The target was a DJ-1/PfpI family protein from Neobacillus, possibly a single domain of the full protein. Its binding site lay mostly on loops, with a few residues contributed by helices.

Target sequence: MKKALLLTYDTFADFEVMILLTCIDSKYQINSFTVENEIRPIQSCAGFQVIPHLTIDQVNPEDFDVLIIPGGNPAPILDNAELKKIVQHFYSEKKQIAAICGGPAILGAAGILEEVKYTASLDTDDPLYSHVLVPKNQLKEHLVIDKNVITSTGSNYLNFAEAVLRNTGVFTDDLKDPLAYFRVPSMG

Starting sequence of the 64-residue minibinder: GAEDLSQDERVRVFYAIEDRLEERAKAEAGGRELSYMEKEVVKSAALDIYKSAMENDDYEKYLQ

Predicted starting complex, target first:
Amino acid sequence: MKKALLLTYDTFADFEVMILLTCIDSKYQINSFTVENEIRPIQSCAGFQVIPHLTIDQVNPEDFDVLIIPGGNPAPILDNAELKKIVQHFYSEKKQIAAICGGPAILGAAGILEEVKYTASLDTDDPLYSHVLVPKNQLKEHLVIDKNVITSTGSNYLNFAEAVLRNTGVFTDDLKDPLAYFRVPSMG
Amino acid sequence: GAEDLSQDERVRVFYAIEDRLEERAKAEAGGRELSYMEKEVVKSAALDIYKSAMENDDYEKYLQ
Repeated sequence: MKKALLLTYDTFADFEVMILLTCIDSKYQINSFTVENEIRPIQSCAGFQVIPHLTIDQVNPEDFDVLIIPGGNPAPILDNAELKKIVQHFYSEKKQIAAICGGPAILGAAGILEEVKYTASLDTDDPLYSHVLVPKNQLKEHLVIDKNVITSTGSNYLNFAEAVLRNTGVFTDDLKDPLAYFRVPSMG
Repeated sequence: GAEDLSQDERVRVFYAIEDRLEERAKAEAGGRELSYMEKEVVKSAALDIYKSAMENDDYEKYLQ
């Protein structure tokens, strides 16, 4: 069975990734990790206590096929050298990377955003993130797919999930609107 | 001017602005801790003030 790696960190936006995780679980074993060397509860933006599966020392990136990076406030973890190496491994091995909302800053810290077009819910003039962002490559789009990298604004989380699920083979191309259940149009 | 500030100095200015706005917001909320979304509103407002301070060379007070 293929494996998916989910980053967790204090403030991570659980709501941005839960539909994606629920669907990808059909074909991928999910392991979450913390950037810390000890397991402790990580508080999500919704206030849940999430217990990661792995410390960063326990992650062997070669075992995983998909890296999922939720939004939140990643500024405190941008300088983590092991996290940068994990991101760089997925990029160089052409394995699926998916980052949403503030999560693309982590790709920027790893040097990836110099090489791809991307989007984010981040202002390139924000002093917390400007040093890792690449304005010429940041598009004013809700979803950007370039090479093995999918990026999205946070509010676009359903389309982000669909794009990742299609690119990872969970959804086949013949499915017209596989997440229609979650897109509740007007009932008039 | 502002182009001569290091990244660390820019971050210090931003956090000084954010801290002042967060304290004001906490006082208006009766002293309680702010929710995630309330903190995001404070961060957005702090970024606007930060950009104005950088554009107008009005940042020195935040570095002290």

One target loop placed the acidic Asp123, Asp125 and Asp126 beside the nonpolar Pro127 and Leu128. From the binder's first helix, Val11, Phe14 and Tyr15 gathered around target Leu128, while Gln7 hydrogen-bonded to target His131 and the Pro127 backbone. From its second helix, Leu47, Tyr50 and Lys51 met the same loop, Glu40 and Lys43 hydrogen-bonded to target Asn73, and Tyr36 rested against target Cys45.

All structures and effects on binding described here were computational predictions, not measurements. Each variant was made by editing the current lead, the best binder design up to that point.

In terms of predicted binding, K43H was a large improvement over the starting design. Lys43, in the binder's second helix, had bonded to target Asn73; histidine instead hydrogen-bonded to Asp126 and lay against Leu128. Its compact ring offers both polar nitrogens and a flat face, which probably suited a spot where acidic and nonpolar residues adjoin. This variant became the current lead.

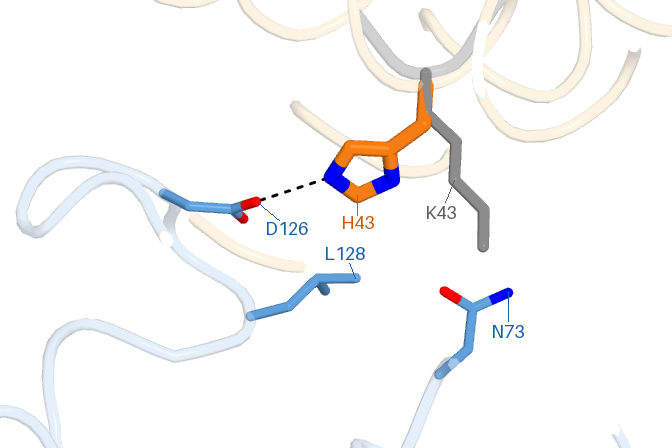
K43H, with the old side chain in gray, the new one in orange, and target Asn73, Asp126 and Leu128 in blue. The close-ups each come from a single predicted structure, whose polar contacts are dashed; a bond that most other predictions lack is treated as absent in the text.

L47F+Y50R+K51A rendered the modelled binder far less sticky toward the target, and no reliable placement emerged. In the current lead, Leu47 lay against target Asp123 and Asp126, Tyr50 covered Pro127, and Lys51 formed a salt bridge with Asp123. Removing both an aromatic contact and a charge pair may have unseated the second helix, though the edits were not separated.

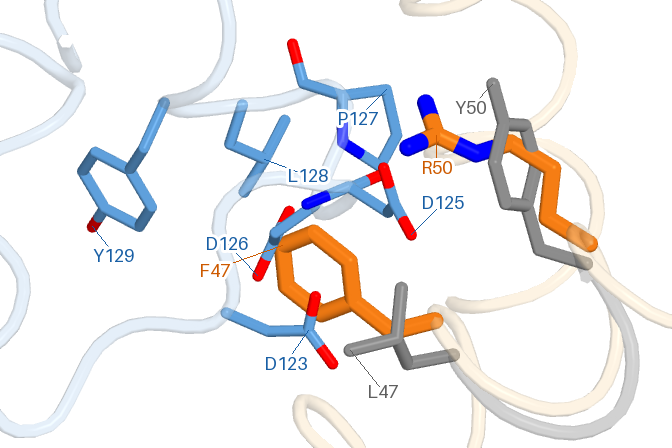
L47F and Y50R, overlaid on the earlier design's pose, near target Asp123, Asp126 and Pro127.

Introducing Q7N+V11T+Y50F was predicted to lower binding. The binder's shorter Asn7 lost the hydrogen bonds to target His131 and the Pro127 backbone, and the more polar Thr11 only grazed Pro127 and Leu128, where valine had packed. Phe50 preserved the ring contact with target Pro127, so the first-helix edits seemed the likelier cause.

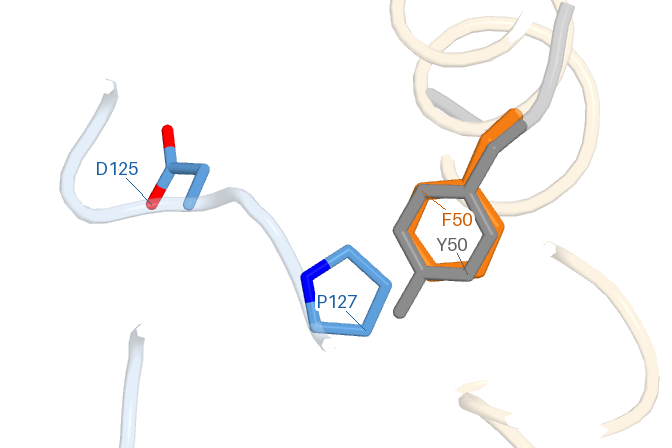
Y50F beside target Asp125 and Pro127.

For computed binding, R10K+F14E+Y15W was a large step backward, leaving the binder's position uncertain. Its Arg10 had merely brushed target Pro127, but Phe14 had covered Pro127 and Leu128, and Tyr15 had also met Leu128. A carboxylate would be costly to bury on that nonpolar patch, although the bulkier tryptophan could have contributed too.

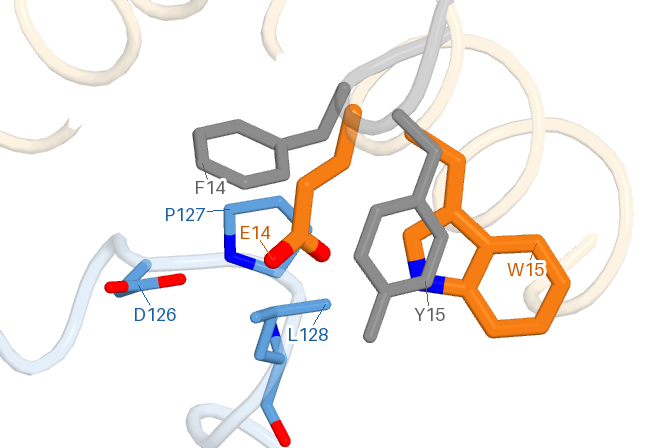
F14E and Y15W, overlaid on the earlier design's pose, with target Asp126, Pro127 and Leu128.

G1S+Q7L+E40Q made the binder stickier in the prediction. Leu7 gave up glutamine's hydrogen bonds but still lay against the ring of target His131. Binder Glu40 had no lasting contact in the current lead, whereas Gln40, whose amide can both donate and accept, restored a hydrogen bond to target Asn73. Position 1 stayed out of the interface. No single edit could be credited, and all three passed into the new current lead.

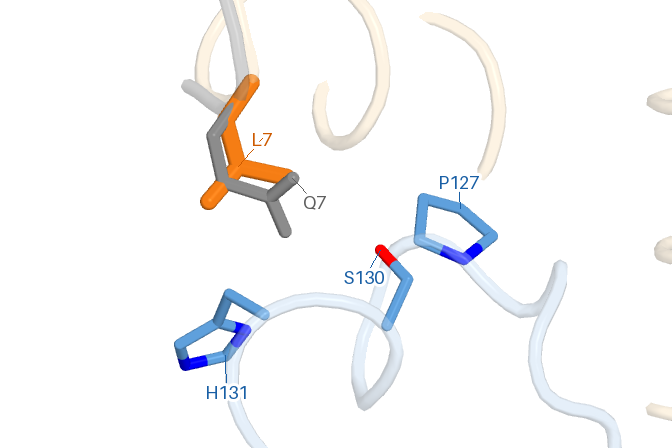
Q7L with target Pro127, Ser130 and His131.

Introducing M37F left predicted binding about the same. Met37, in the binder's second helix, had made no consistent contact, while phenylalanine reached target Phe15. Pairing aromatic rings is often favorable, but here the added contact brought no evident benefit, and the current lead stood.

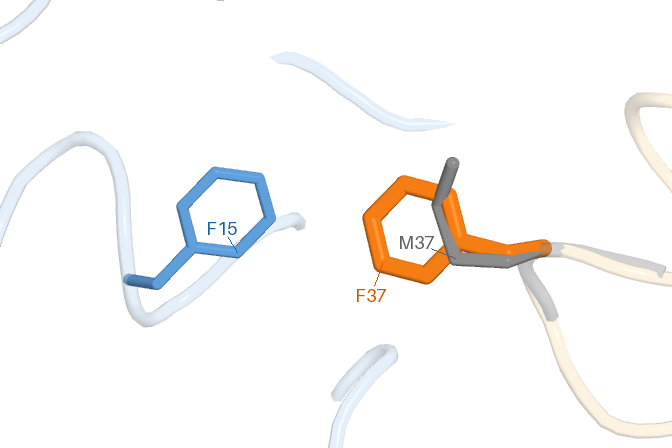
M37F beside target Phe15.

In terms of expected binding, R20E+A27E+M37F was neither a gain nor a loss. Binder Phe37 again met target Phe15, and first-helix positions 20 and 27 had no stable target contact before or after. The extra negative charge appeared to be tolerated there, but the variant was not kept.

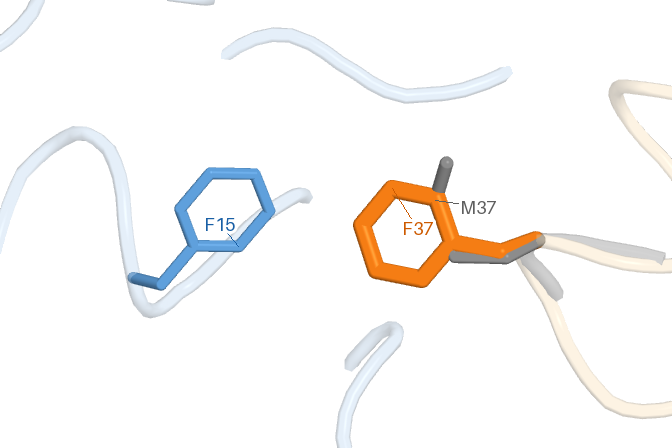
M37F, from R20E+A27E+M37F, with target Phe15.

A2S+E18Y+M37F rendered the modelled binder stickier and became the current lead. Phe37 made the same contact with target Phe15 that had been insufficient alone. Neither binder position 2, in the terminal loop, nor position 18, in the first helix, engaged the target with its old or new side chain. One or both presumably helped indirectly, but the contacts did not explain the gain.

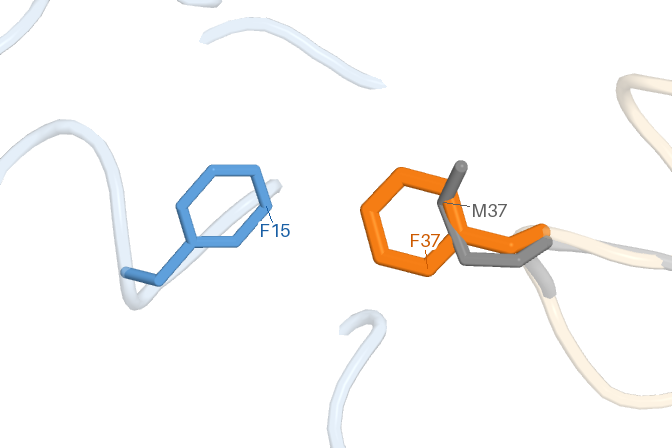
M37F, from A2S+E18Y+M37F, with target Phe15.

Introducing L7Q+Y15F+Y36E was expected to lower binding. Binder Gln7 exchanged packing against target His131 for a bond to the Pro127 backbone, and the ring at binder position 15 stayed on Leu128. The current lead's Tyr36 spanned target Thr11, Cys45 and Gly72; glutamate reached only the first two, and binder Phe37 lost target Phe15. Replacing a broad ring with a flexible, charged chain plausibly accounted for part of the decline.

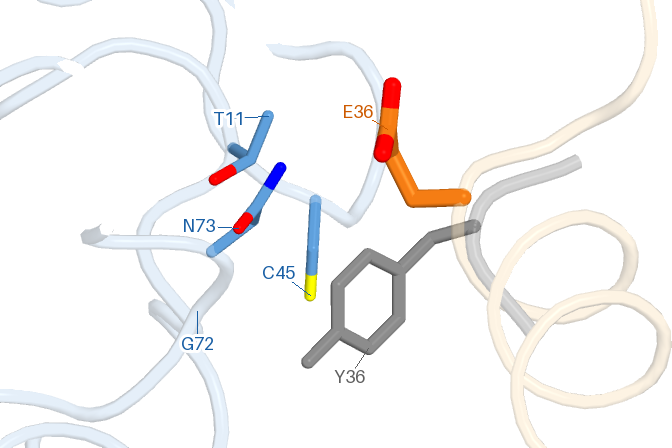
Y36E among target Thr11, Cys45, Gly72 and Asn73.

In predicted binding, L7S+H43E+L47W fell far behind the current lead, and no dependable bound arrangement was found. Binder Leu7 had contacted target His131, His43 had bonded to Asp126, and Leu47 had lain over Asp123 and Asp126. Repulsion between the new glutamate and the acidic loop was one likely factor, alongside reduced packing from serine and crowding by tryptophan.

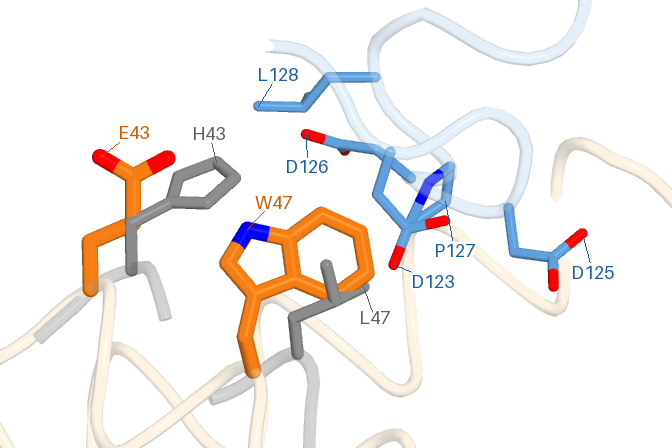
L47W and H43E with target Asp123, Asp125, Asp126, Pro127 and Leu128.

A27E alone made the binder no more or less sticky in the prediction. Neither alanine nor glutamate engaged the target from this first-helix position, consistent with the earlier tolerance of charge there. The edit was not carried forward.

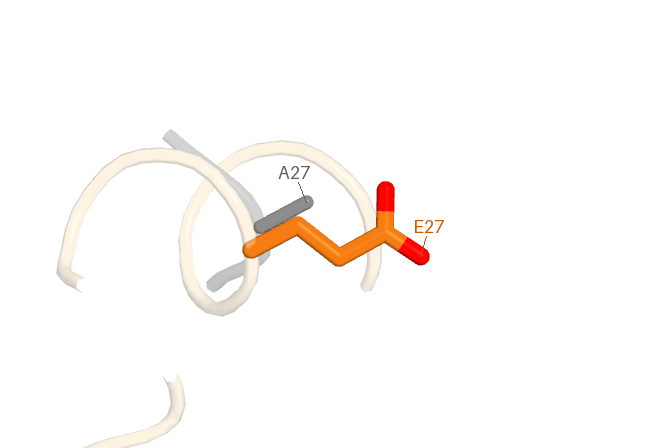
A27E, with no target residue near enough to be drawn.

Introducing K51H lowered computed binding. The binder lost its salt bridge to target Asp123, and histidine settled against Asp125 instead. Being shorter than lysine and mostly uncharged at neutral pH, histidine probably could not supply the reach and charge that suited this acidic stretch.

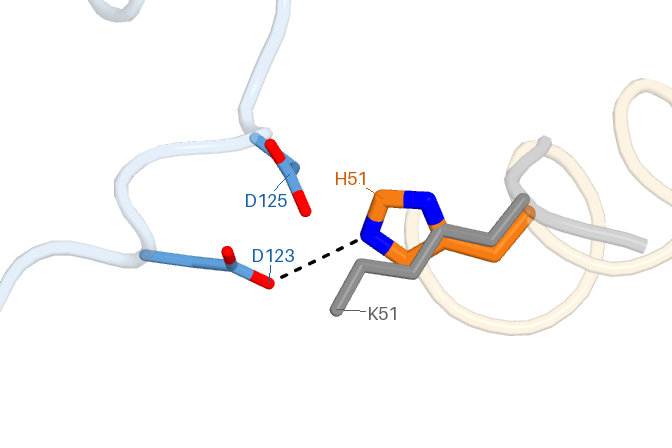
K51H with target Asp123 and Asp125.

For modelled binding, L7K+R10I+K51F was a large step backward. Binder Lys7 packed against and hydrogen-bonded to target His131, and Ile10 sat on Pro127, which arginine had only skimmed. However, Phe51 replaced the salt bridge with a nonpolar ring against target Asp123 and Asp125, while binder Val11 lost Pro127 and Leu47 lost Asp123. The new contacts apparently failed to offset these losses, and covering carboxylates without a compensating charge may have added a penalty.

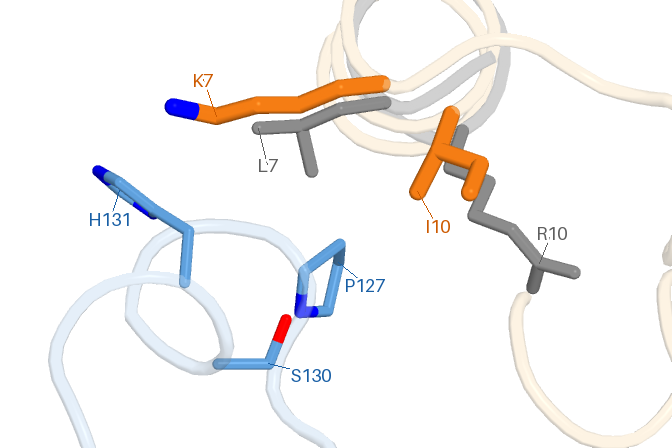
L7K and R10I with target Pro127, Ser130 and His131.

Y36M was predicted to render the binder less sticky. Of tyrosine's three target partners, Thr11, Cys45 and Gly72, the slender methionine retained only Thr11. The neighboring binder Phe37 also parted from target Phe15, suggesting that tyrosine helped seat this end of the second helix.

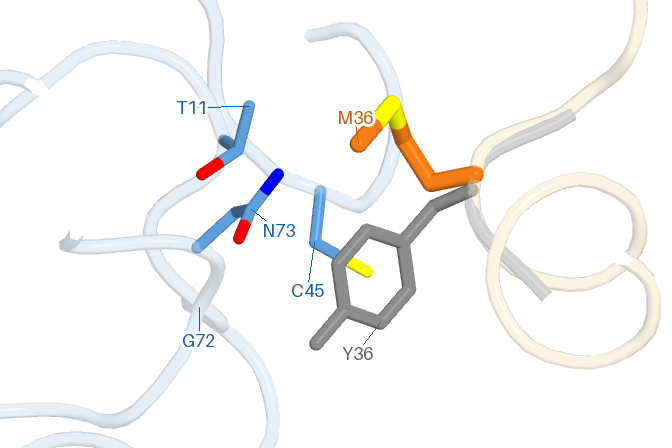
Y36M with target Thr11, Cys45, Gly72 and Asn73.

Introducing Y36L also lowered predicted binding. Leucine kept target Thr11 and Cys45 but missed Gly72, and the contact between binder Phe37 and target Phe15 again disappeared. Hydrophobic character alone seemed unable to substitute for tyrosine's length and shape.

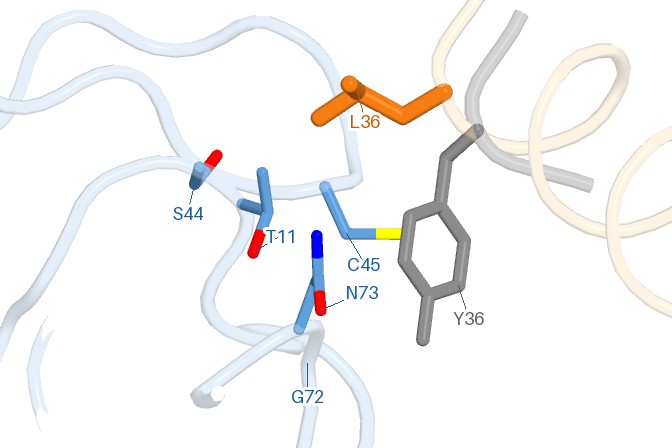
Y36L with target Thr11, Ser44, Cys45, Gly72 and Asn73.

In terms of computed binding, Y36F+Q40E+H43Y was a step backward. Binder Phe36 held only target Cys45, and Glu40 lost glutamine's bond to Asn73. Tyr43 maintained the hydrogen bond to target Asp126 and packed against Asp126 and Leu128. The lost contacts pointed toward the hydroxyl at position 36 and the amide at position 40, without excluding a cost from the larger ring at 43.

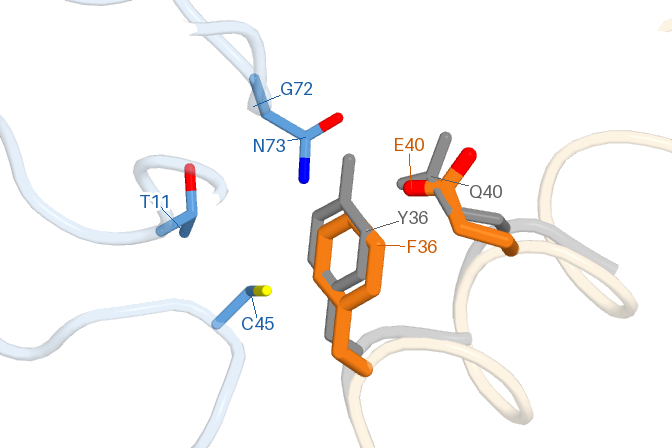
Y36F and Q40E with target Thr11, Cys45, Gly72 and Asn73.

The best design overall carried G1S+A2S+Q7L+E18Y+M37F+E40Q+K43H. Its predicted binding was far better than that of the start, and its interface was modelled with confidence.

Final sequence: SSEDLSLDERVRVFYAIYDRLEERAKAEAGGRELSYFEKQVVHSAALDIYKSAMENDDYEKYLQ

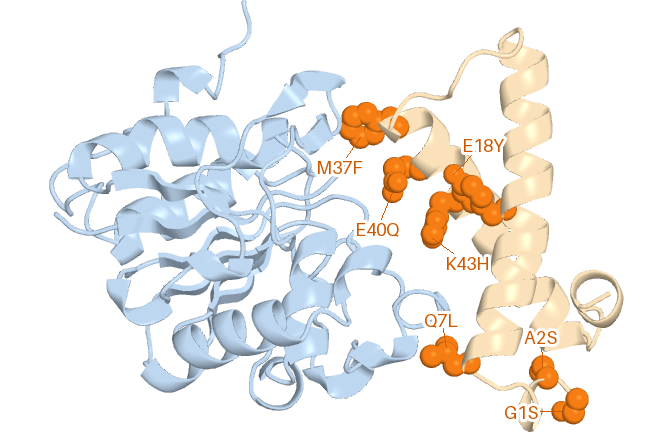
The final complex, with the target in pale blue, the binder in pale orange, and side chains that differ from the start as orange spheres.

Taken together, the predictions favored a binder that matched both the nonpolar and the acidic parts of the target's loop. Binder Val11, Phe14, Tyr15 and Tyr50 supplied aliphatic and aromatic cover for target Pro127 and Leu128, with Leu7 against His131. The aspartates were best served by binder His43 bonding to Asp126, Lys51 pairing with Asp123, and Leu47 lying across both. Farther along the site, the favored arrangement had binder Tyr36 spanning target Thr11, Cys45 and Gly72, and the Gln40 amide bonding to Asn73. Binder Phe37 added a contact with target Phe15 but no predicted gain by itself.

Single edits gave the clearest support to histidine at 43, lysine at 51 and tyrosine at 36; the other preferences rested on combined edits. The predictions argued against removing the positive charge at 51 or shrinking the side chain at 36 and, less directly, against acidic residues at interface positions 14, 36, 40 and 43, although added negative charge was tolerated at 20 and 27, away from the target.